Q: A phenylalanine sits between two aspartates on a loop of this target, an archaeal Halobacterial output domain-containing protein. How does the starting nanobody meet that site?

The target sequence: MEADELQEMLEANGELMVAVADFDQPLELHLHDAEIDEESVRLELTDGVLTFEIDAVTGAWQHTHSLADLGLE

The starting nanobody: QVQLVESGGGLVQPGGSLRLSCAASGFTFSGTFMNWVRQPPGKGLEWVSGIGPRGRITVYADSVEGRFTIIRDNDKKMVYLQMTSLKTEDTAVYYCAKDDGLFSLDRRRSFDHEGQGTQVTVSS

Here is the predicted structure of the unmutated complex.
């Protein structure tokens, strides 16, 4: 996945879920805590800073609400 | 058996630099998330930094971000911590540790095996 594609998805939605190789939990990016450059993403956490390579991204998707969260159940 | 052997510590002045090394054996090093933790005098363990199995993901505590760099060499089964702009608050025994995930995402996770550690003393 290219850095421009990730940036466009993040800007379009304000947030983005990203799966990273060798890491078993998806990461949630927001416009205010993520810096995307050509080779890597820098993500500010509550008590630290996480960086991952763009080419380690295995998936990206919009945050999805459950039917219960939307009151449709 | 799992062995982690730290080295490279010493006495430095504030603003100085050191590079710590950790030699690992007895486990699948290239499949393991590796960490540096430290124990300041009279305190418990404090997580410092972590690096993913292939080095494509790195994590730093706020207290060291921008000053420390974690590096791994899977061919040599080594983890390094390049420390710069050292402060007196960085004084501690430093240990490398293996882990199955990021410390910041699961703070209840205990680290597997620490060696004897290497002493870093930052004093004017």
């Amino acid at each position: 996945m290219e850095a421009d594609e990730l940036q466009e998805m993040l800007e379009a939605n304000g947030e983005l879920m990203v799966a990273v190789a060798d890491f078993d939990q998806p990461l949630e990016l927001h416009l205010h805590d993520a810096e995307i450059d050509e080779e890597s993403v820098r993500l500010e956490l509550t008590d630290g800073v996480l960086t991952f390579e763009i080419d380690a991204v295995t998936g990206a998707w919009q945050h999805t609400h459950s039917l219960a969260d939307l009151g449709l159940e | 058996q799992v062995q982690l052997v730290e080295s490279g510590g010493g006495l430095v002045q504030p603003g100085g630099s050191l590079r710590l090394s950790c030699a690992a054996s007895g486990f699948t090093f290239s499949g393991t998330f590796m960490n540096w933790v430290r124990q300041p005098p009279g305190k418990g363990l404090e997580w410092v930094s972590g690096i993913g199995p292939r080095g494509r993901i790195t994590v730093y505590a706020d207290s060291v971000e921008g000053r420390f760099t974690i590096i791994r060499d899977n061919d040599k089964k080594m983890v390094y911590l390049q420390m710069t702009s050292l402060k007196t608050e960085d004084t501690a025994v430093y240990y490398c540790a293996k882990d199955d995930g990021l410390f910041s995402l699961d703070r209840r996770r205990s680290f597997d095996h620490e060696g004897q550690g290497t002493q870093v003393t930052v004093s004017s």

A: The structures here, and every verdict on what an edit does to binding, are computed rather than measured. Numbering runs sequentially along each chain, without an antibody scheme.

That phenylalanine is target Phe23, and binder Ile57, Leu102 and Leu105 gather around it. Binder Arg56, Thr58 and Tyr60, running from CDR2 into the framework, pair their backbone with a target strand at Glu53, Thr51 and Val49. Binder Arg54, Arg56 and Arg107 form salt bridges with target Asp22, Asp55 and Asp47, respectively.

Q: What happens with the binder edits Arg56→Lys and Ser104→Thr?

A: The design ranks about the same, so neither is kept. Lys56 reproduces the arginine's contacts, including the salt bridge to target Asp55, as suits another long, positive side chain. In CDR3, Thr104 gains contact with target Asp24, while Arg107 loses its bridge to target Asp47.

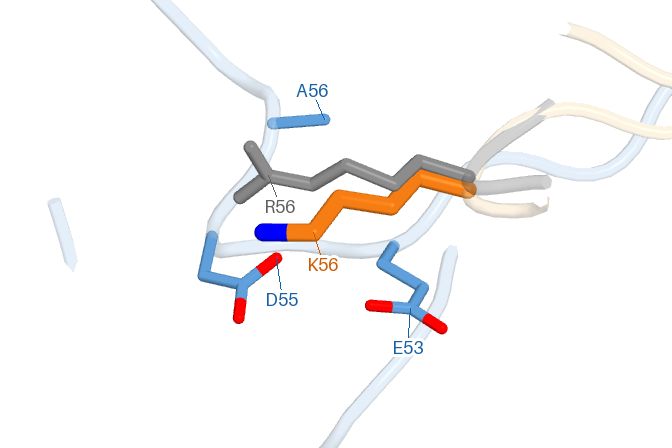
Arg56→Lys is shown with the old side chain gray, the new one orange, and target Glu53, Asp55 and Ala56 blue. These views use one predicted model apiece and draw its polar contacts as dashes; the text goes by what most predictions agree on, which may be fewer bonds.

Q: What about Gly55→Ser with Arg107→Ser?

A: Predicted affinity is essentially unchanged, and the start remains the working design. Binder position 55 only grazes target Glu53 with either residue. Ser107 gives up the salt bridge to target Asp47, which suggests that this bridge contributes little.

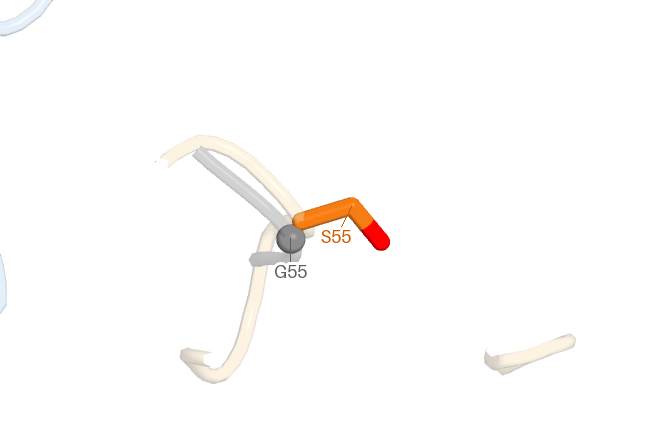
Gly55→Ser is shown with no target residue near enough to draw.

Q: How do Ile57→Pro and Arg107→Ala fare?

A: They rank far worse. No reliable bound arrangement emerges, so the new contacts are unknown. Binder Ile57 normally nestles against target Phe23, Leu50 and Phe52, and proline would likely both shrink that contact and distort the paired strand. Since losing Arg107 is tolerated in the previous design, proline is the likelier cause.

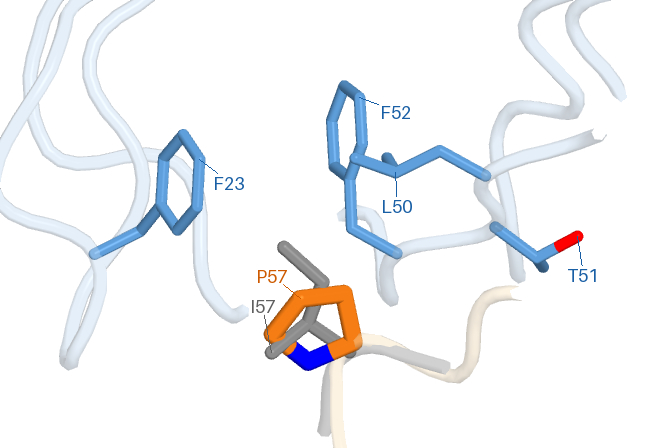
Ile57→Pro is laid onto the earlier pose beside target Phe23, Leu50, Thr51 and Phe52.

Q: And Pro53→Ala with Val59→Tyr?

A: This pair is expected to reduce affinity. Ala53 loses the proline's contact with target Asp22. Tyr59 reaches target Val49 as well as Leu50, but binder Asp62 loses its packing against target Asp47 and its hydrogen bond to target Gly48. The larger ring may nudge that end of the interface apart.

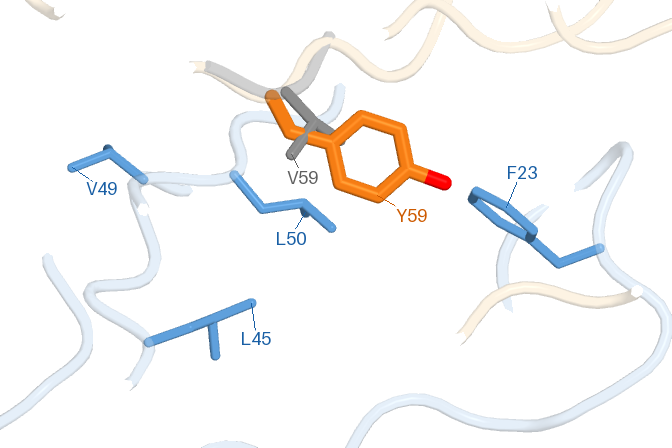
Val59→Tyr appears with target Phe23, Leu45, Val49 and Leu50.

Q: Suppose Arg56→Lys comes with Arg109→Tyr?

A: That design is predicted to bind more tightly and becomes the working design. Lys56 again preserves the old contacts, and neither residue at binder position 109 touches the target steadily. The salt bridge to target Asp47 passes from binder Arg107 to Arg108. CDR3 may settle differently, but the contacts do not clearly explain the gain.

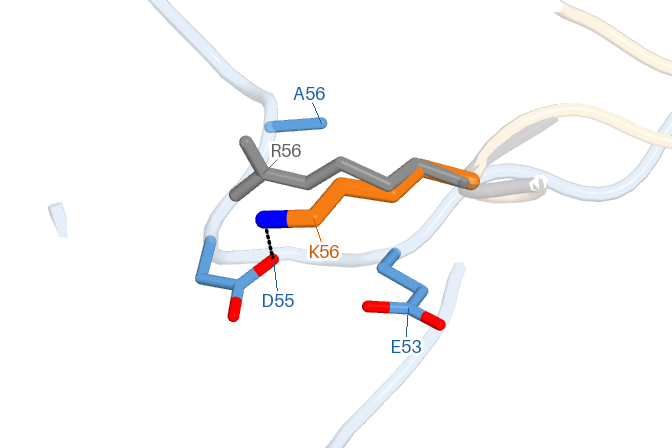
Arg56→Lys appears beside target Glu53, Asp55 and Ala56.

Q: What do Leu102→Gly and Ser104→Thr do?

A: They are expected to enhance affinity, and both carry forward. Gly102 gives up most of the leucine's contact with target Asp24, while Thr104, with its extra methyl group, rests against target Asp24 and Gln25. Binder Leu105 also gains a backbone hydrogen bond to target Gln25. Glycine's flexibility may let CDR3 fit this loop more closely, though neither edit is isolated.

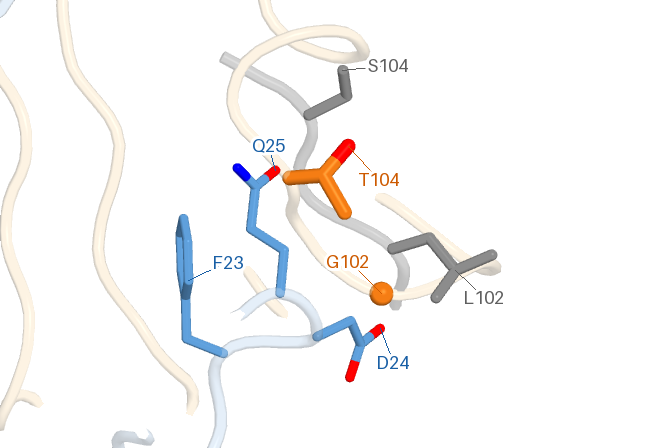
Leu102→Gly and Ser104→Thr are shown with target Phe23, Asp24 and Gln25.

Q: How about Leu105→Ile and Arg108→Phe?

A: The design ranks worse. Ile105 still meets target Phe23 and Leu45 but loses its packing and hydrogen bond with target Gln25. Phe108 trades the salt bridge to target Asp47 for contact with target Leu45. Binder Phe103 and Thr104 also lose contacts with target Asp24, suggesting that CDR3 shifts.

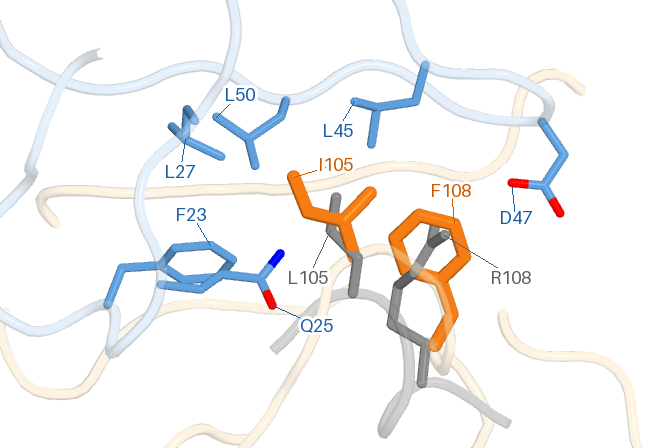
Leu105→Ile and Arg108→Phe appear among target Phe23, Gln25, Leu45 and Asp47.

Q: What follows from Gly102→Asp and Leu105→Asp?

A: They are predicted to destabilize the complex. Asp102 puts a negative charge near target Asp24, and Asp105 loses the leucine's hold on target Phe23, Gln25 and Leu45. The backbone bond from binder Phe103 to target Asp24 goes too. Repulsion and lost hydrophobic contact probably both contribute.

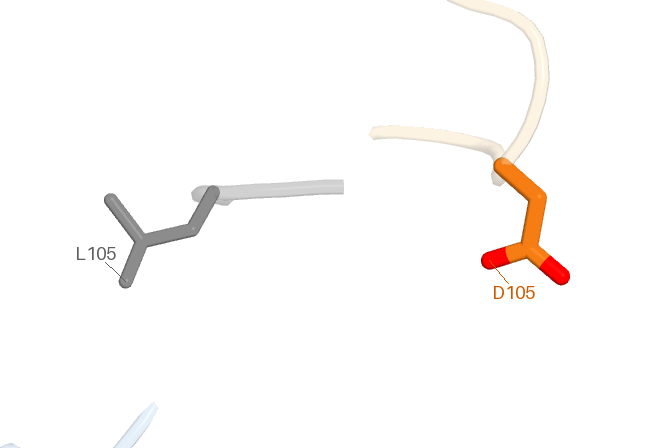
Leu105→Asp is shown with the old binder laid onto the new pose and no target residue close enough to draw.

Q: And Ile57→Phe together with Leu105→Ile?

A: Predicted binding is far weaker. Phe57 keeps target Phe23 and Leu50 but loses target Phe52, so a flat ring seems to fit this patch less well than a branched chain. Ile105 retains only target Leu45. Binder Arg107 gains a salt bridge to target Asp24, which apparently cannot compensate.

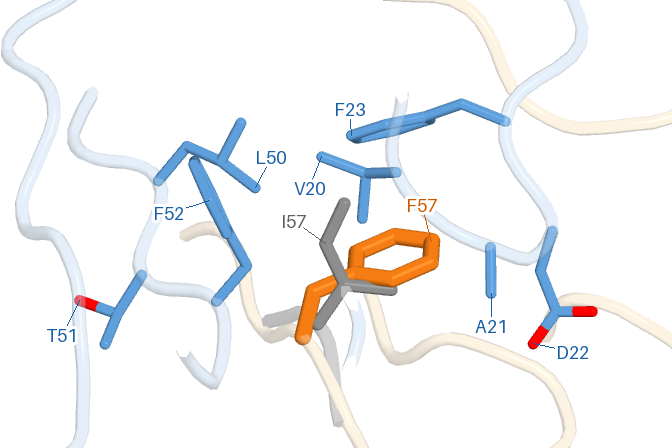
Ile57→Phe is drawn with target residues including Phe23, Leu50 and Phe52.

Q: Where do Ile57→Lys and Thr58→Phe land?

A: They rank far worse. The complex cannot be modelled with confidence, so any explanation rests on the old contacts. Lysine would bring a charge into the hydrophobic patch of target Phe23, Leu50 and Phe52. Phe58 might also disturb the backbone pairing with target Thr51.

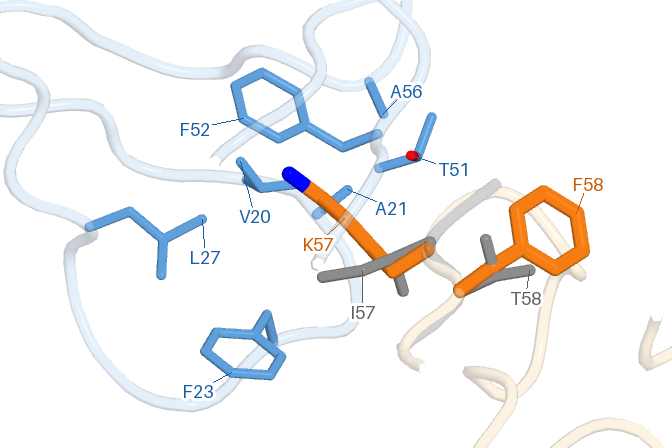
Ile57→Lys and Thr58→Phe are laid onto the earlier pose near target Phe23, Thr51 and Phe52.

Q: What about Thr58→Ser and Val59→Trp?

A: Affinity is expected to fall. Ser58 keeps the backbone bond to target Thr51, and Trp59 touches target Phe23 in addition to Leu50. However, binder Asp62 loses its backbone bond to target Asp47, and binder Leu105 leaves target Leu45. As with tyrosine, a large ring at 59 may gain contact at its neighbors' expense.

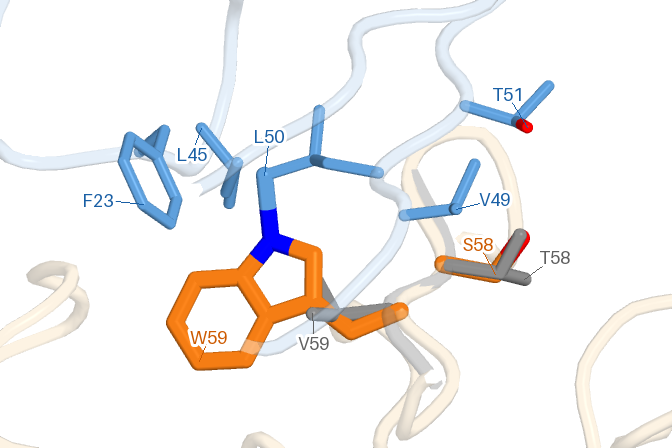
Val59→Trp and Thr58→Ser appear with target Phe23, Leu45, Val49, Leu50 and Thr51.

Q: How does a design with Phe33→Gln and Pro53→Leu compare?

A: It ranks far worse. Binder position 33, in CDR1, only brushes the target before and after. Leu53 and binder residues 54 to 56 form backbone hydrogen bonds to target Asp22, but binder Phe103 loses its backbone pairing with target Asp24, and binder Thr104 leaves target Asp24 and Gln25. The target loop may be drawn toward CDR2 at a cost to CDR3.

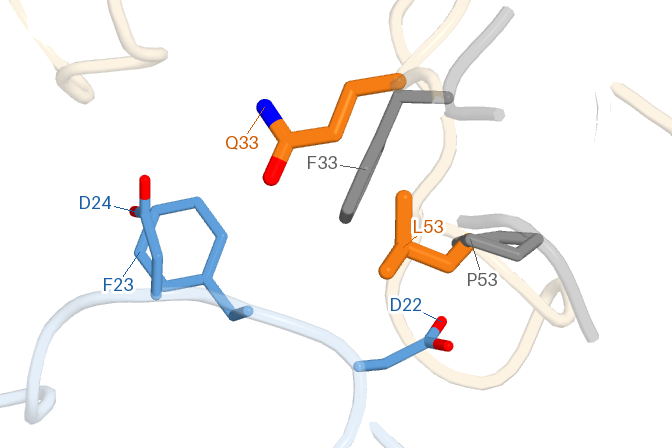
Phe33→Gln and Pro53→Leu are shown beside target Asp22, Phe23 and Asp24.

Q: And Pro53→Met with Lys56→Leu?

A: This design is predicted to bind more weakly. Met53 still touches target Asp22, and Leu56 keeps the backbone bond to target Glu53, but an uncharged side chain cannot form the salt bridge to target Asp55. Again CDR2 gains bonds to target Asp22 while CDR3 loses bonds to target Asp24 and Gln25. Proline's rigidity may help prevent that exchange.

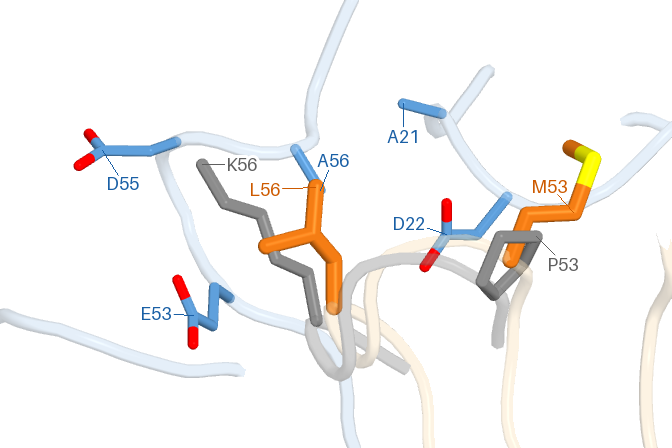
Lys56→Leu and Pro53→Met appear near target Asp22, Glu53, Asp55 and Ala56.

Q: What comes of Gly55→Ser and Phe111→Leu?

A: The pair is predicted to stabilize the complex and joins the working design. Ser55 only skims target Glu53, as glycine does, and binder position 111 has no steady target contact either way. The contacts do not explain this result. An indirect effect on the shape of CDR3 is possible, but neither edit can take the credit alone.

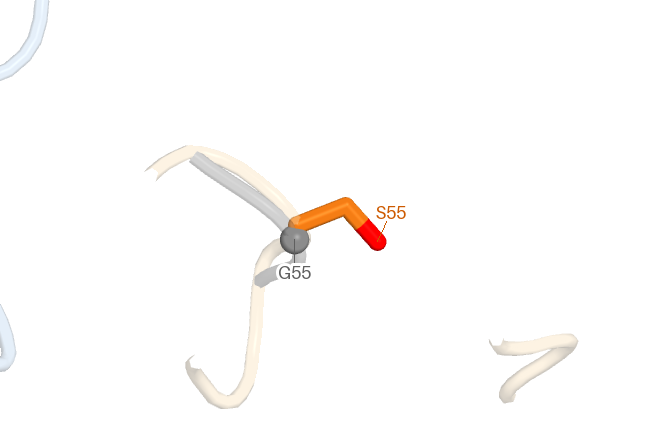
Gly55→Ser is shown without target residues, since none lies close enough.

Q: What about Phe33→Tyr and Leu105→Val?

A: They are expected to reduce affinity sharply. In the working design, binder Phe33 now rests against target Phe23, whereas Tyr33 contacts target Asp22 and hydrogen bonds to its backbone. Val105 keeps target Phe23 and Leu45 but loses the backbone bond to target Gln25. Isoleucine loses that bond too, so branching next to the backbone may suit position 105 poorly.

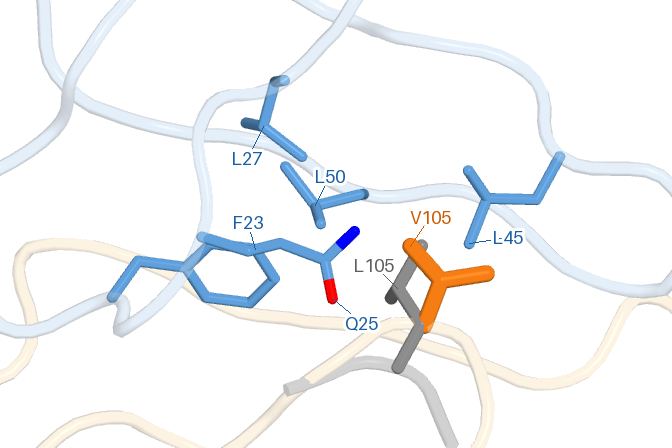
Leu105→Val appears among target Phe23, Gln25, Leu27, Leu45 and Leu50.

Q: How do Gly52→Ser and Tyr109→His turn out?

A: The design ranks worse. Binder Tyr109 by now hydrogen bonds to target Asp47, and histidine does likewise. Binder Ser52 adds a hydrogen bond to target Asp22 where glycine has no steady contact. Yet binder Ile57 loses target Phe52, and binder Phe103 loses its backbone pairing with target Asp24, suggesting that the fit is disturbed more widely.

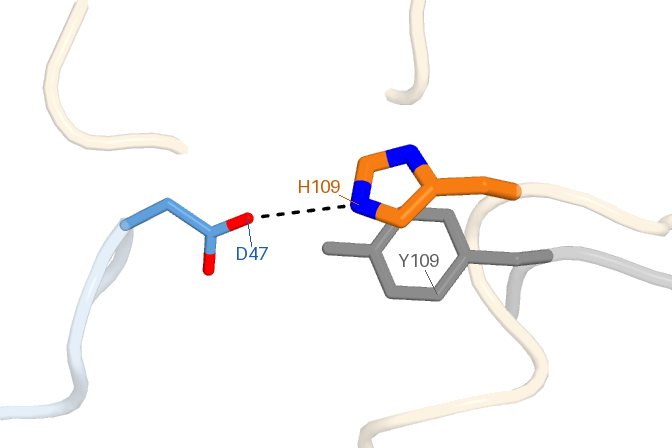
Tyr109→His is shown beside target Asp47.

Q: And Phe33→Leu with Val59→Glu?

A: The prediction is much weaker binding. Leu33 loses the ring's contact with target Phe23. Glu59 still lies against target Leu50, but it sets a carboxylate on a hydrophobic side chain in an already acidic target. Either change could account for much of the loss.

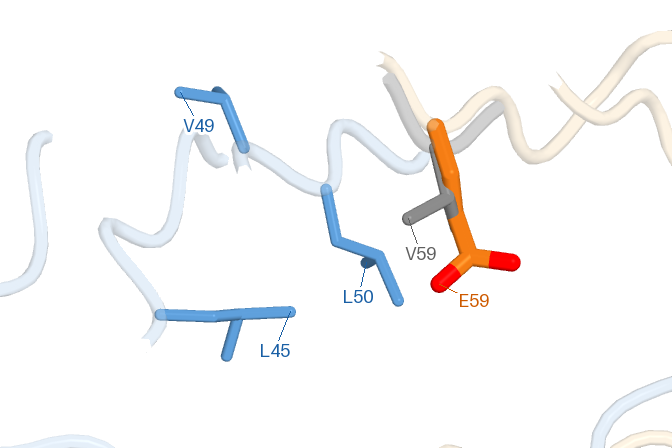
Val59→Glu appears with target Leu45, Val49 and Leu50.

Q: What do Pro53→His and Thr58→His give?

A: They rank worse. His53 stays against target Asp22 and adds a hydrogen bond, while His58 preserves the backbone bond to target Thr51. These contacts do not account for the decline, though losing proline's rigidity or threonine's preference for strands might.

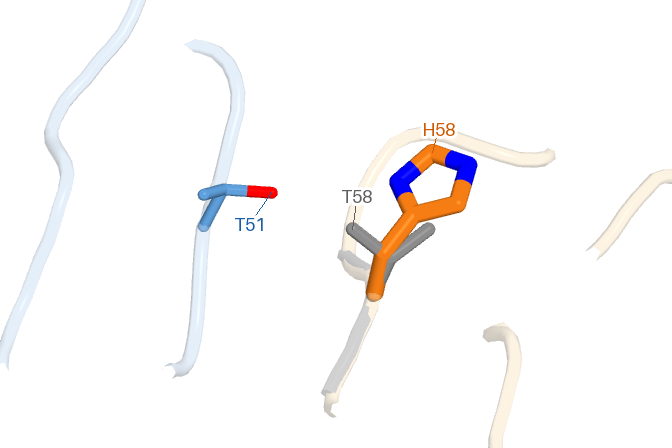
Thr58→His is shown beside target Thr51.

Q: Which design is best overall?

A: It is the one carrying Gly55→Ser, Arg56→Lys, Leu102→Gly, Ser104→Thr, Arg109→Tyr and Phe111→Leu. It ranks far better than the start, and its interface is predicted with confidence.

Its sequence: QVQLVESGGGLVQPGGSLRLSCAASGFTFSGTFMNWVRQPPGKGLEWVSGIGPRSKITVYADSVEGRFTIIRDNDKKMVYLQMTSLKTEDTAVYYCAKDDGGFTLDRRYSLDHEGQGTQVTVSS

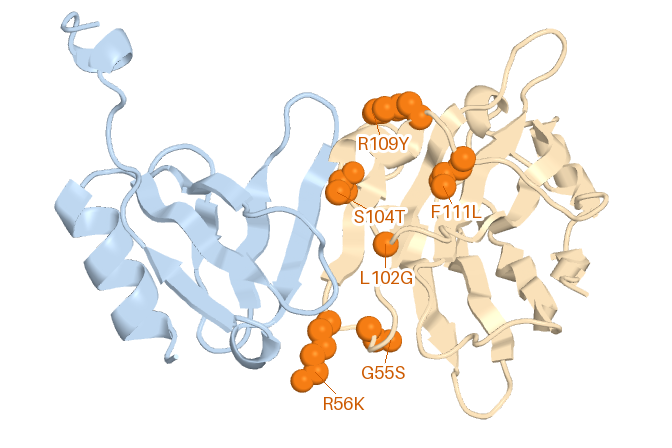
The whole final complex shows the target in pale blue, the binder in pale orange, and side chains that differ from the start as orange spheres.

Q: So what does this target want from a binder?

A: The predictions favor a closely fitted hydrophobic cover for target Phe23 and nearby Leu45, Leu50 and Phe52. On the binder, that means phenylalanine at 33, isoleucine at 57, a compact valine at 59 and leucine at 105. They also favor keeping the backbone pairing through binder positions 56, 58, 60 and 62. In CDR3, they prefer Gly102 together with Thr104, with Phe103 and Leu105 hydrogen bonding to target Asp24 and Gln25.

Around that core, the favored design matches charges. Binder Arg54, Lys56 and Arg108 meet target Asp22, Asp55 and Asp47, and binder Glu65 meets target Arg42. Binder Tyr109 adds a hydrogen bond to target Asp47.

Because the edits come in pairs, lessons about single positions remain inferences. Still, the predictions disfavor charge at binder positions 57, 59 and 105, large rings at 57 and 59, proline at 57, an acid near target Asp24, and replacing binder Pro53 or Phe33. Extra hydrogen bonds to target Asp22 appear only in designs that rank worse, often alongside a loss of the CDR3 backbone bond to target Asp24.